# Reading a nanobody interface on a bacterial peptidase domain

The target, a bacterial Peptidase M15A C-terminal domain-containing protein: MKYFKMSEFNCKETGENEMDIHFLRRLDRLRELCKFPFVINSGFRSKKHSVEKVKSMPGTHTMGIAADVKVLNASQRYKLLKHAYAMGFKGIGIAKGFVHVDDRVTESKSWIY

The starting nanobody: QVQLQESGGGLVQPGGSLRLSCAASGDFLSGYQIGWYRQAPGHQRELVAVKSDDGIEIYTESVKGRFTISRDNARKMVYLQMNSLKPEDTAVYYCNARRLIRSGGIRRREGYWGQGTQVTVSS

Here is the predicted structure of the unmutated complex.
Amino acid sequence: MKYFKMSEFNCKETGENEMDIHFLRRLDRLRELCKFPFVINSGFRSKKHSVEKVKSMPGTHTMGIAADVKVLNASQRYKLLKHAYAMGFKGIGIAKGFVHVDDRVTESKSWIY
Amino acid sequence: QVQLQESGGGLVQPGGSLRLSCAASGDFLSGYQIGWYRQAPGHQRELVAVKSDDGIEIYTESVKGRFTISRDNARKMVYLQMNSLKPEDTAVYYCNARRLIRSGGIRRREGYWGQGTQVTVSS
Repeated sequence: MKYFKMSEFNCKETGENEMDIHFLRRLDRLRELCKFPFVINSGFRSKKHSVEKVKSMPGTHTMGIAADVKVLNASQRYKLLKHAYAMGFKGIGIAKGFVHVDDRVTESKSWIY
Repeated sequence: QVQLQESGGGLVQPGGSLRLSCAASGDFLSGYQIGWYRQAPGHQRELVAVKSDDGIEIYTESVKGRFTISRDNARKMVYLQMNSLKPEDTAVYYCNARRLIRSGGIRRREGYWGQGTQVTVSS
């Protein structure tokens, strides 16, 4: 990885990290295209994570194929969304302070938080 | 389904070398992402090295240049070559295998862990 250390994706509650390498390569490329530093608000989430343990089905963070990327302003959000869609990330969630991207194998979806 | 069994741990002096082996049984397929993790007493299990099915390797910073992950799919073996060992490398080392290829359905990726092998680095 050119732009990230593996530890940036550790589960924030358990410290575990089972990230998918192919997703990480795609995220590294996304960061290169966006030309601003990525701060990873969330990467891997253990099944024991407070958000994940209540789910009946594992989320994309638990599968190691998702990241929540901090965005500071409208310019960063626009660049991140533009390139994430162009690269074919199939899950894109939009929040005030971050954008969620994932490589889900199901139907492509975008949502707001 | 995959079963994993580590071996090759032991006591070694600082600066020494060990090679860990992980024998896989069951349906060990070439599509697996393989990894080595370690856990010292009082610490969380941490990633040491992972290798994708197409050969991309990622190492934690503290082991870069000293450790090498490898695999032999024909023999169903995963290896960790550990050189220039330090006391802070002392831990139980775990082999891990996960599927890297996504199916068309909504299915959670399956991961498999070995039982662990102790590595102790002390003078």

In the starting complex, the binder's CDR2 lies against the target's Met1, Met6 and a helix bearing Ile21, His22 and Arg25. CDR3 reaches the target's loops at Glu18 and Val105. Numbering runs sequentially along each chain, without an antibody scheme.

Every structure and binding outcome here is computed, not measured. Each design is built on the best design so far and compared with it.

## CDR2 and the target's Ile21 helix

Is S52P with R109A an upgrade? No, a predicted downgrade. Pro52 still rests on the target's Ile21, while Ala109 settles against its Met63 and binder Arg98 gains a hydrogen bond to that methionine's backbone. But binder Asp54 loses its salt bridge to target Arg25, and binder Ile56 leaves Ile21. Proline's rigid ring may distort CDR2.

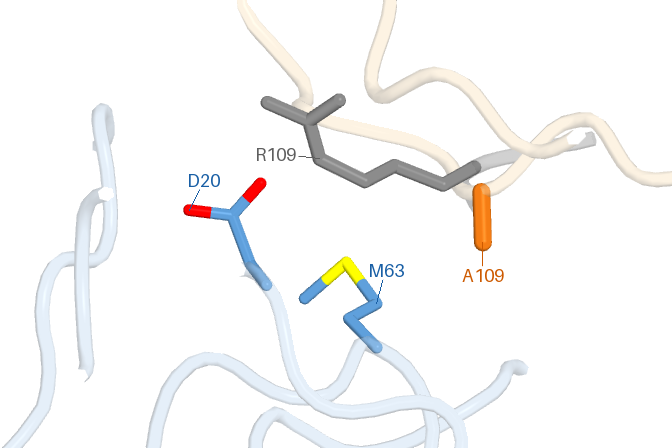
R109A beside target Asp20 and Met63, with the old side chain gray, the new one orange and target residues blue. Throughout, dashed lines are the polar contacts of just the one model drawn; only those that persist from model to model count as bonds in the text.

What do S52P, D53N and S103T do to binding? They are predicted to impair it severely, leaving no reliable placement for the binder. Ser52 sat against target Ile21, Asp53 hydrogen-bonded to target His22, and Ser103 had no lasting contact. Proline is again a suspect, as is the lost negative charge.

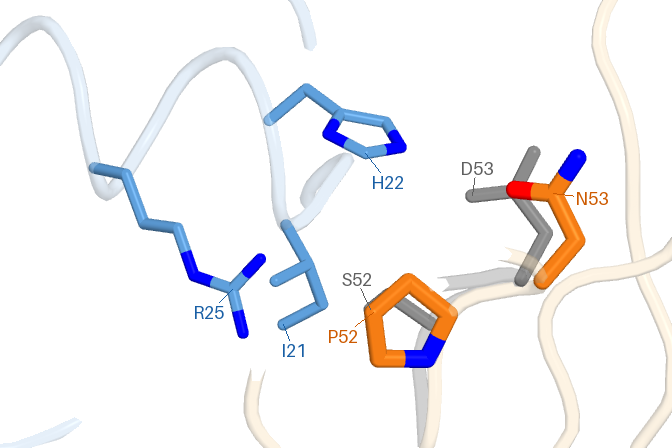
S52P and D53N near target Ile21, His22 and Arg25.

Does the S52F and N96Y design bind more or less tightly? Far less tightly, by prediction, and its position becomes uncertain. Asn96 made no consistent contact, but little Ser52 lay directly against target Ile21, where a phenyl ring may not fit.

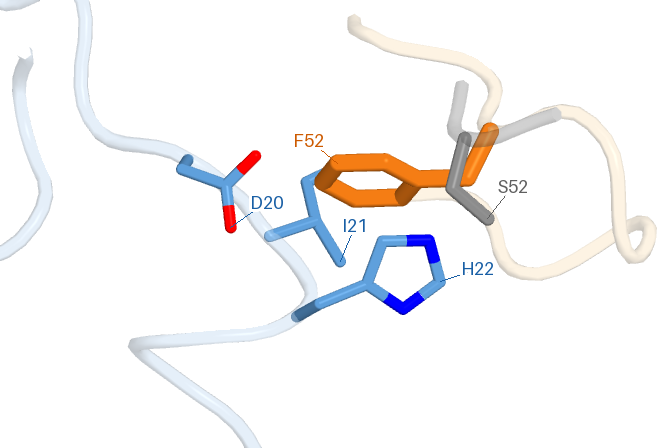
S52F, laid onto the earlier design's pose, with target Asp20, Ile21 and His22.

Are V50Y and I58M beneficial? No, they are modelled as highly detrimental, with no dependable complex. Val50 and Ile58 both pressed on target Ile21, and Ile58 also covered Met1 and Met6. A bulky tyrosine could crowd this hydrophobic patch, though methionine may share the blame.

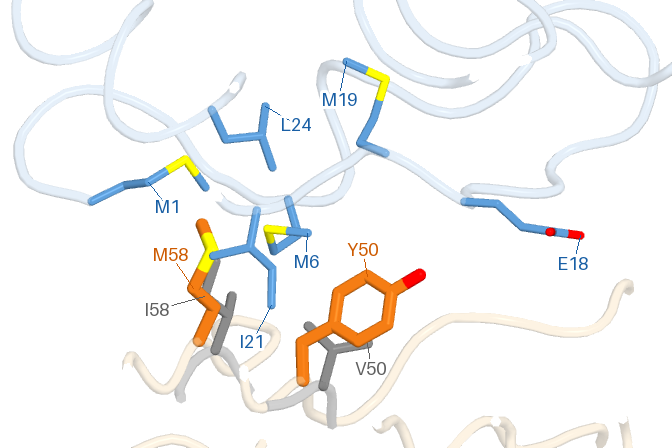
I58M and V50Y among target Met1, Met6, Ile21 and their neighbors.

Do D53E and S103I make the binder less effective? Yes, less effective in the prediction. Glu53 preserves the hydrogen bond to target His22, and position 103 stays clear of the target. Binder Arg98 loses a hydrogen bond to the backbone of target Glu18, but the contacts don't reveal why.

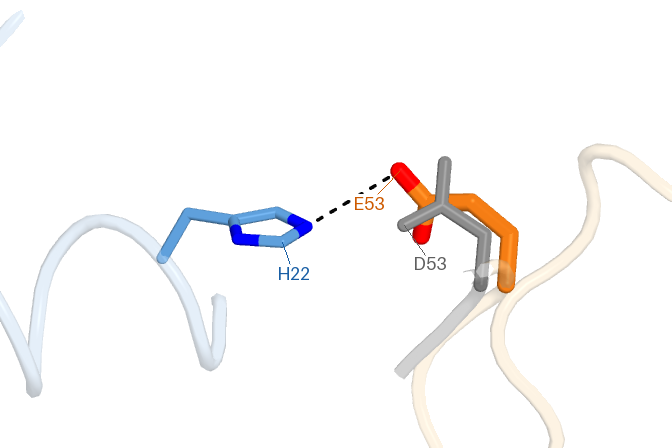
D53E next to target His22.

Is D53S with R107K an improvement? No, it is a computed step down. In CDR3, Arg107 only grazed target Met63, whereas Lys107 lies against Met63, Ile65 and Val105 and hydrogen-bonds to the backbone of Asp103. Ser53, however, gives up the hydrogen bond to target His22, a loss that may outweigh those gains.

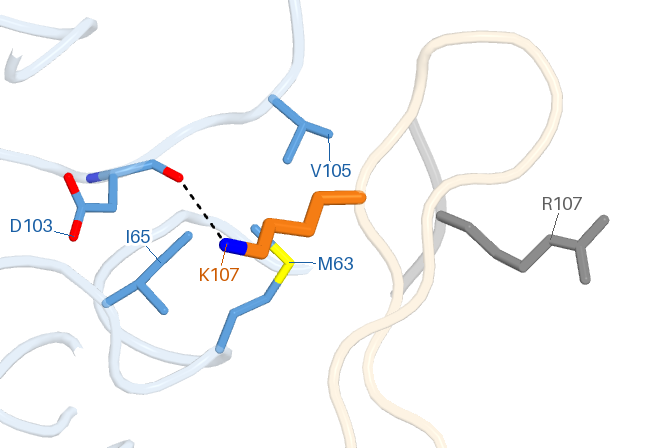
R107K with target Met63, Ile65, Asp103 and Val105, the old binder laid onto the new pose.

## The methionine patch and its surroundings

How do D54A, I58L and L100Y affect binding? They are expected to weaken it greatly, and no trustworthy arrangement emerges. Alanine cannot make Asp54's salt bridge with target Arg25. Leu58 reshapes a side chain on the methionine patch, and Tyr100 adds bulk where leucine brushed target Asp20. Their effects cannot be separated here.

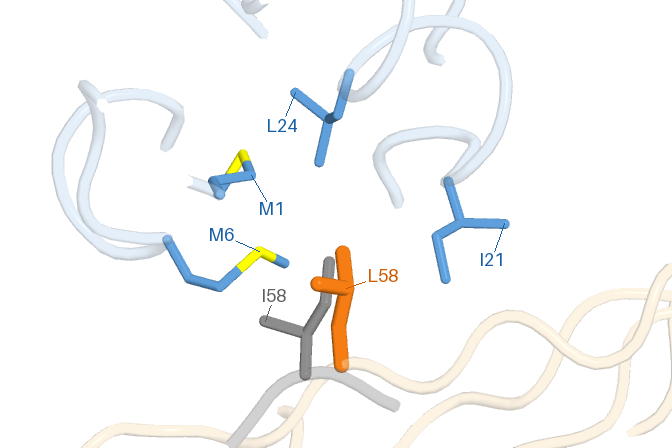
I58L among target Met1, Met6, Ile21 and Leu24.

Do I58V, R98I and R109Y give a stronger or a weaker binder? A much weaker one is predicted, with no settled position. Arg98 had a salt bridge to target Glu18 and hydrogen bonds to the backbone of Glu18 and Met19, which an isoleucine side chain cannot supply. Valine also offers the methionine patch less surface, and Tyr109 replaces an arginine that skimmed target Asp20 and Met63.

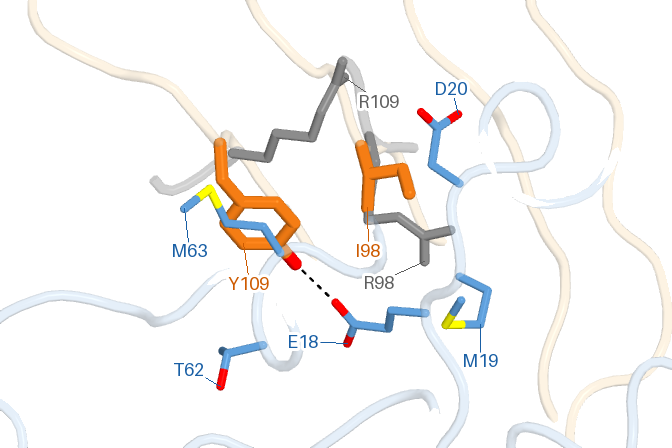
R109Y and R98I near target Glu18, Met19, Asp20, Thr62 and Met63.

Do V50Y and D54W help engage the target? No, the prediction is far worse and offers no credible docking. Tyrosine again replaces the compact valine against target Ile21, while tryptophan removes the charge that paired with target Arg25. Each change has now appeared at a position that fares badly, but neither is tested alone.

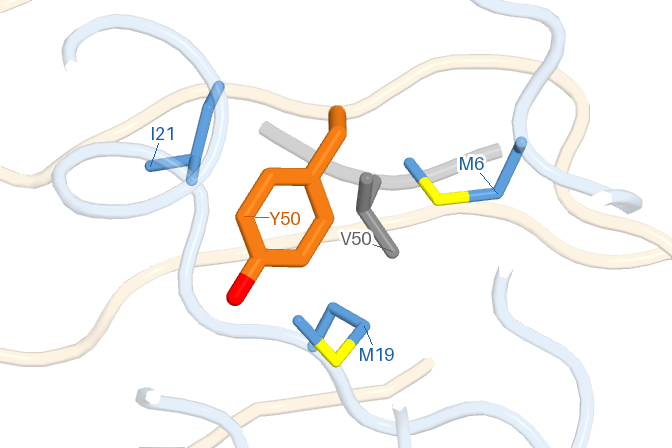
V50Y beside target Met6, Met19 and Ile21.

Do E57A and I58L reduce the binder's effectiveness? No, they are predicted to increase it, and both are carried forward. Leu58 covers target Met1, Met6 and Ile21 just as isoleucine did, and neither residue at 57 holds a contact. Leucine may fit slightly differently, but the contacts leave the gain unexplained. Its earlier poor showing probably reflects D54A or L100Y.

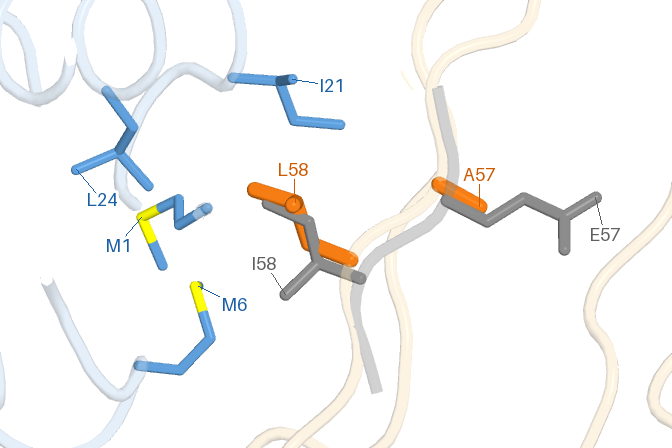
I58L and E57A, with target Met1, Met6, Ile21 and Leu24.

## CDR3 and the loops at Val105 and Glu18

Is the combination of L29I, R102I and I106R an upgrade? Yes, a predicted upgrade, and all three stay. Ile102 takes over from arginine against target Val105, plausibly a better match for a nonpolar partner. Arg106 lightly touches target Thr106 as well as Val105, which isoleucine already grazed. Position 29, in CDR1, remains off the interface. No single change can claim the credit.

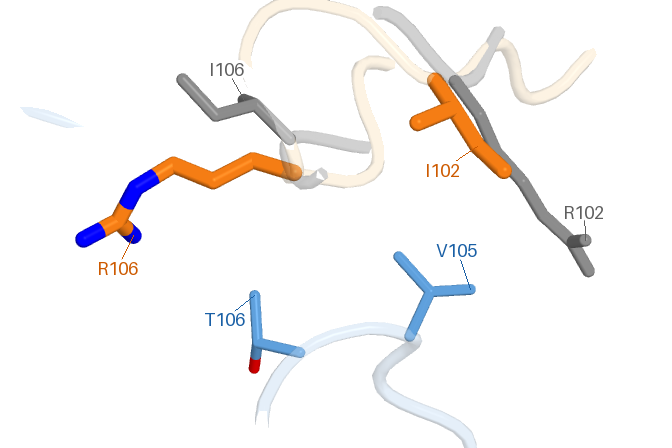
I106R and R102I near target Val105 and Thr106.

What do G31K and G111Q do to binding? They enhance it in the model, making this the best design so far. Gly111 had no stable contact, but glutamine's amide reaches target Glu18 and forms a hydrogen bond. That is the likeliest source of the gain, although Lys31 could contribute without holding a contact of its own.

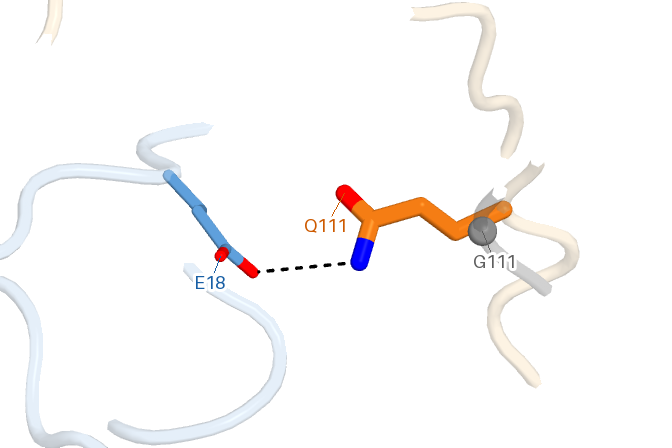
G111Q beside target Glu18.

Does the Y59H and R98G design hold the target more or less tightly? Much less tightly, according to the prediction. Glycine loses both Arg98's packing against target Glu18 and its hydrogen bond to the Met19 backbone. Binder Gln33 trades its bond to target Asp20 for one to that backbone, and His59 loses tyrosine's faint touch on target Met6. The missing arginine looks like the larger cost.

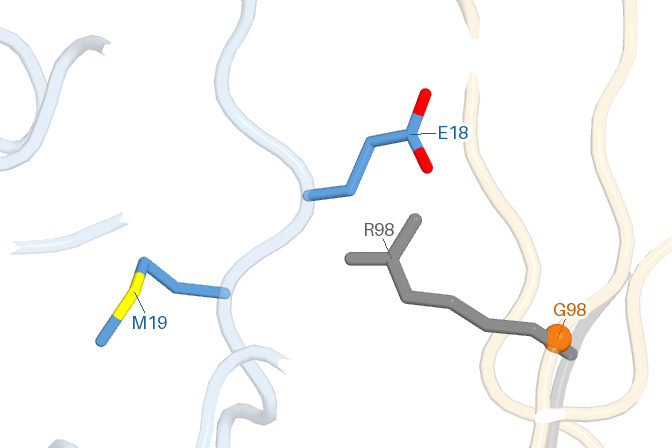
R98G with target Glu18 and Met19.

## Across the CDRs

Are D53E and G104D beneficial? No, they are computed to make little difference and are not kept. Glu53 retains the hydrogen bond to target His22 and adds some packing against it, while position 104 stays unengaged. Either acid seems acceptable at 53, hinting that S103I caused the earlier decline, although the rest of the binder has since changed.

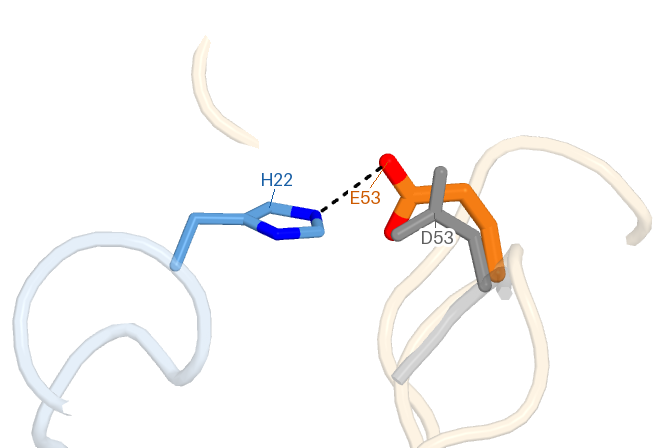
D53E alongside target His22.

Do S52A, D53E and R98T make the binder less effective? Yes, predicted binding falls. Ala52 still meets target Ile21, and Glu53 again engages His22. But short Thr98 loses arginine's hold on target Glu18 and Met19. Binder Gln33 again switches from Asp20 to the Met19 backbone, and binder Ile56 comes off Ile21. Losing Arg98 is the leading suspect, though alanine may contribute.

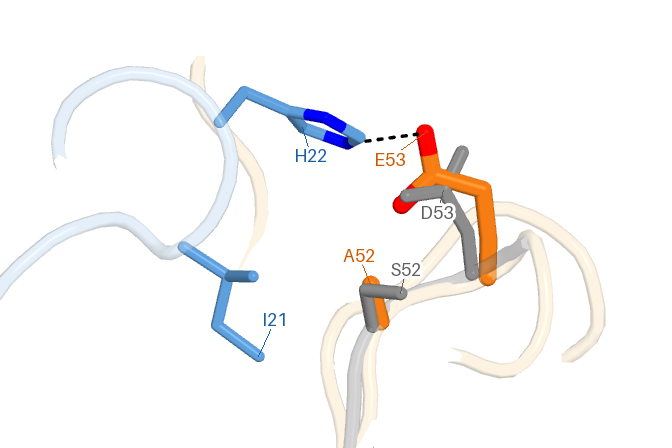
S52A and D53E with target Ile21 and His22.

Do Y59F, G105V and R107Y add up to an upgrade? No, a large predicted downgrade. Tyr107 keeps arginine's contacts with target Met63, Val105 and the Asp103 backbone, and adds Ile65 and Arg104. Phe59 still skims target Met6. The binder's new valine at 105 grazes only Thr106, having lost glycine's touch on target Val105, and binder Leu47 leaves target Asn17. These shifts hardly explain so large a drop; perhaps CDR3 needs glycine's flexibility.

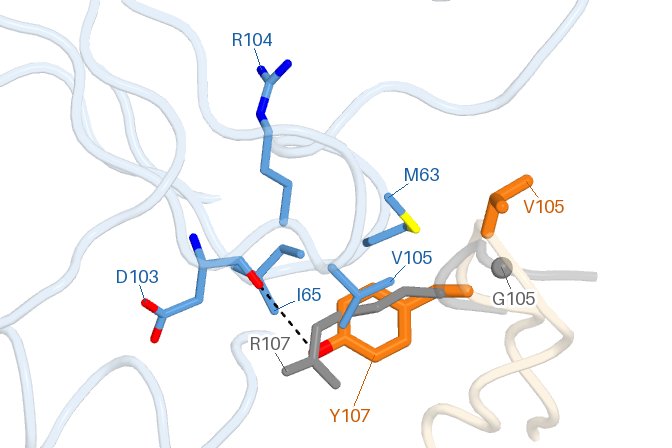
R107Y and G105V near target Met63, Ile65, Asp103, Arg104 and Val105.

How do F28D and I34V affect binding? They leave it about the same in the model and are not adopted. Neither CDR1 position has a steady contact before or after. Binder Gln33 once more swaps target Asp20 for the Met19 backbone, suggesting that this switch costs little in itself.

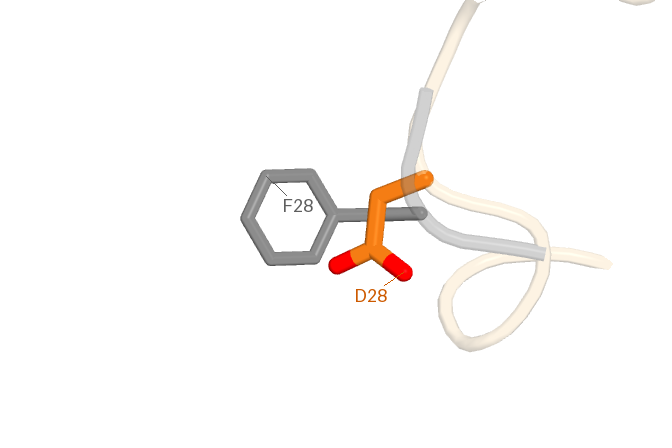
F28D, with no target residue close enough to be drawn.

## What this target wants

The best design overall carries L29I, G31K, E57A, I58L, R102I, I106R and G111Q. It is predicted to bind far better than the starting nanobody, with a confidently modelled interface.

Its sequence: QVQLQESGGGLVQPGGSLRLSCAASGDFISKYQIGWYRQAPGHQRELVAVKSDDGIALYTESVKGRFTISRDNARKMVYLQMNSLKPEDTAVYYCNARRLIISGGRRRREQYWGQGTQVTVSS

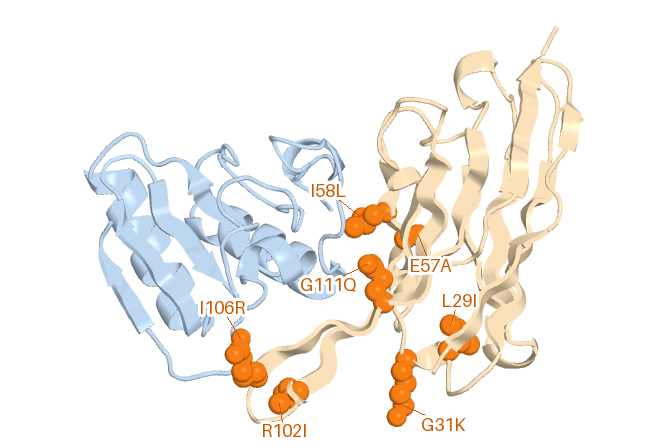
The final complex, with the target pale blue, the binder pale orange and side chains that differ from the start as orange spheres.

The predictions favor a snug fit around the target's Ile21, Met1 and Met6: binder Val50, Ile56 and Leu58 supply aliphatic surface, with a small serine at 52. Beside that patch, they favor an acid at binder position 53 for target His22 and Asp54 for target Arg25.

The target's Glu18 loop suits polar partners, with binder Arg98 reaching the Met19 backbone, Arg109 forming a salt bridge with Glu18 and Gln111 hydrogen-bonding to it. Binder Gln33 and Tyr37 add bonds along the same stretch. Farther out, Ile102 and Arg107 cover target Val105 and Met63.

Since changes came in groups, the warnings are inferences. The predictions argue against aromatic rings at binder positions 50 and 52, proline at 52, removing the acids at 53 or 54, and replacing Arg98. They also caution against judging by added contacts alone: both replacements at 107 touched more of the target, yet both designs fared worse.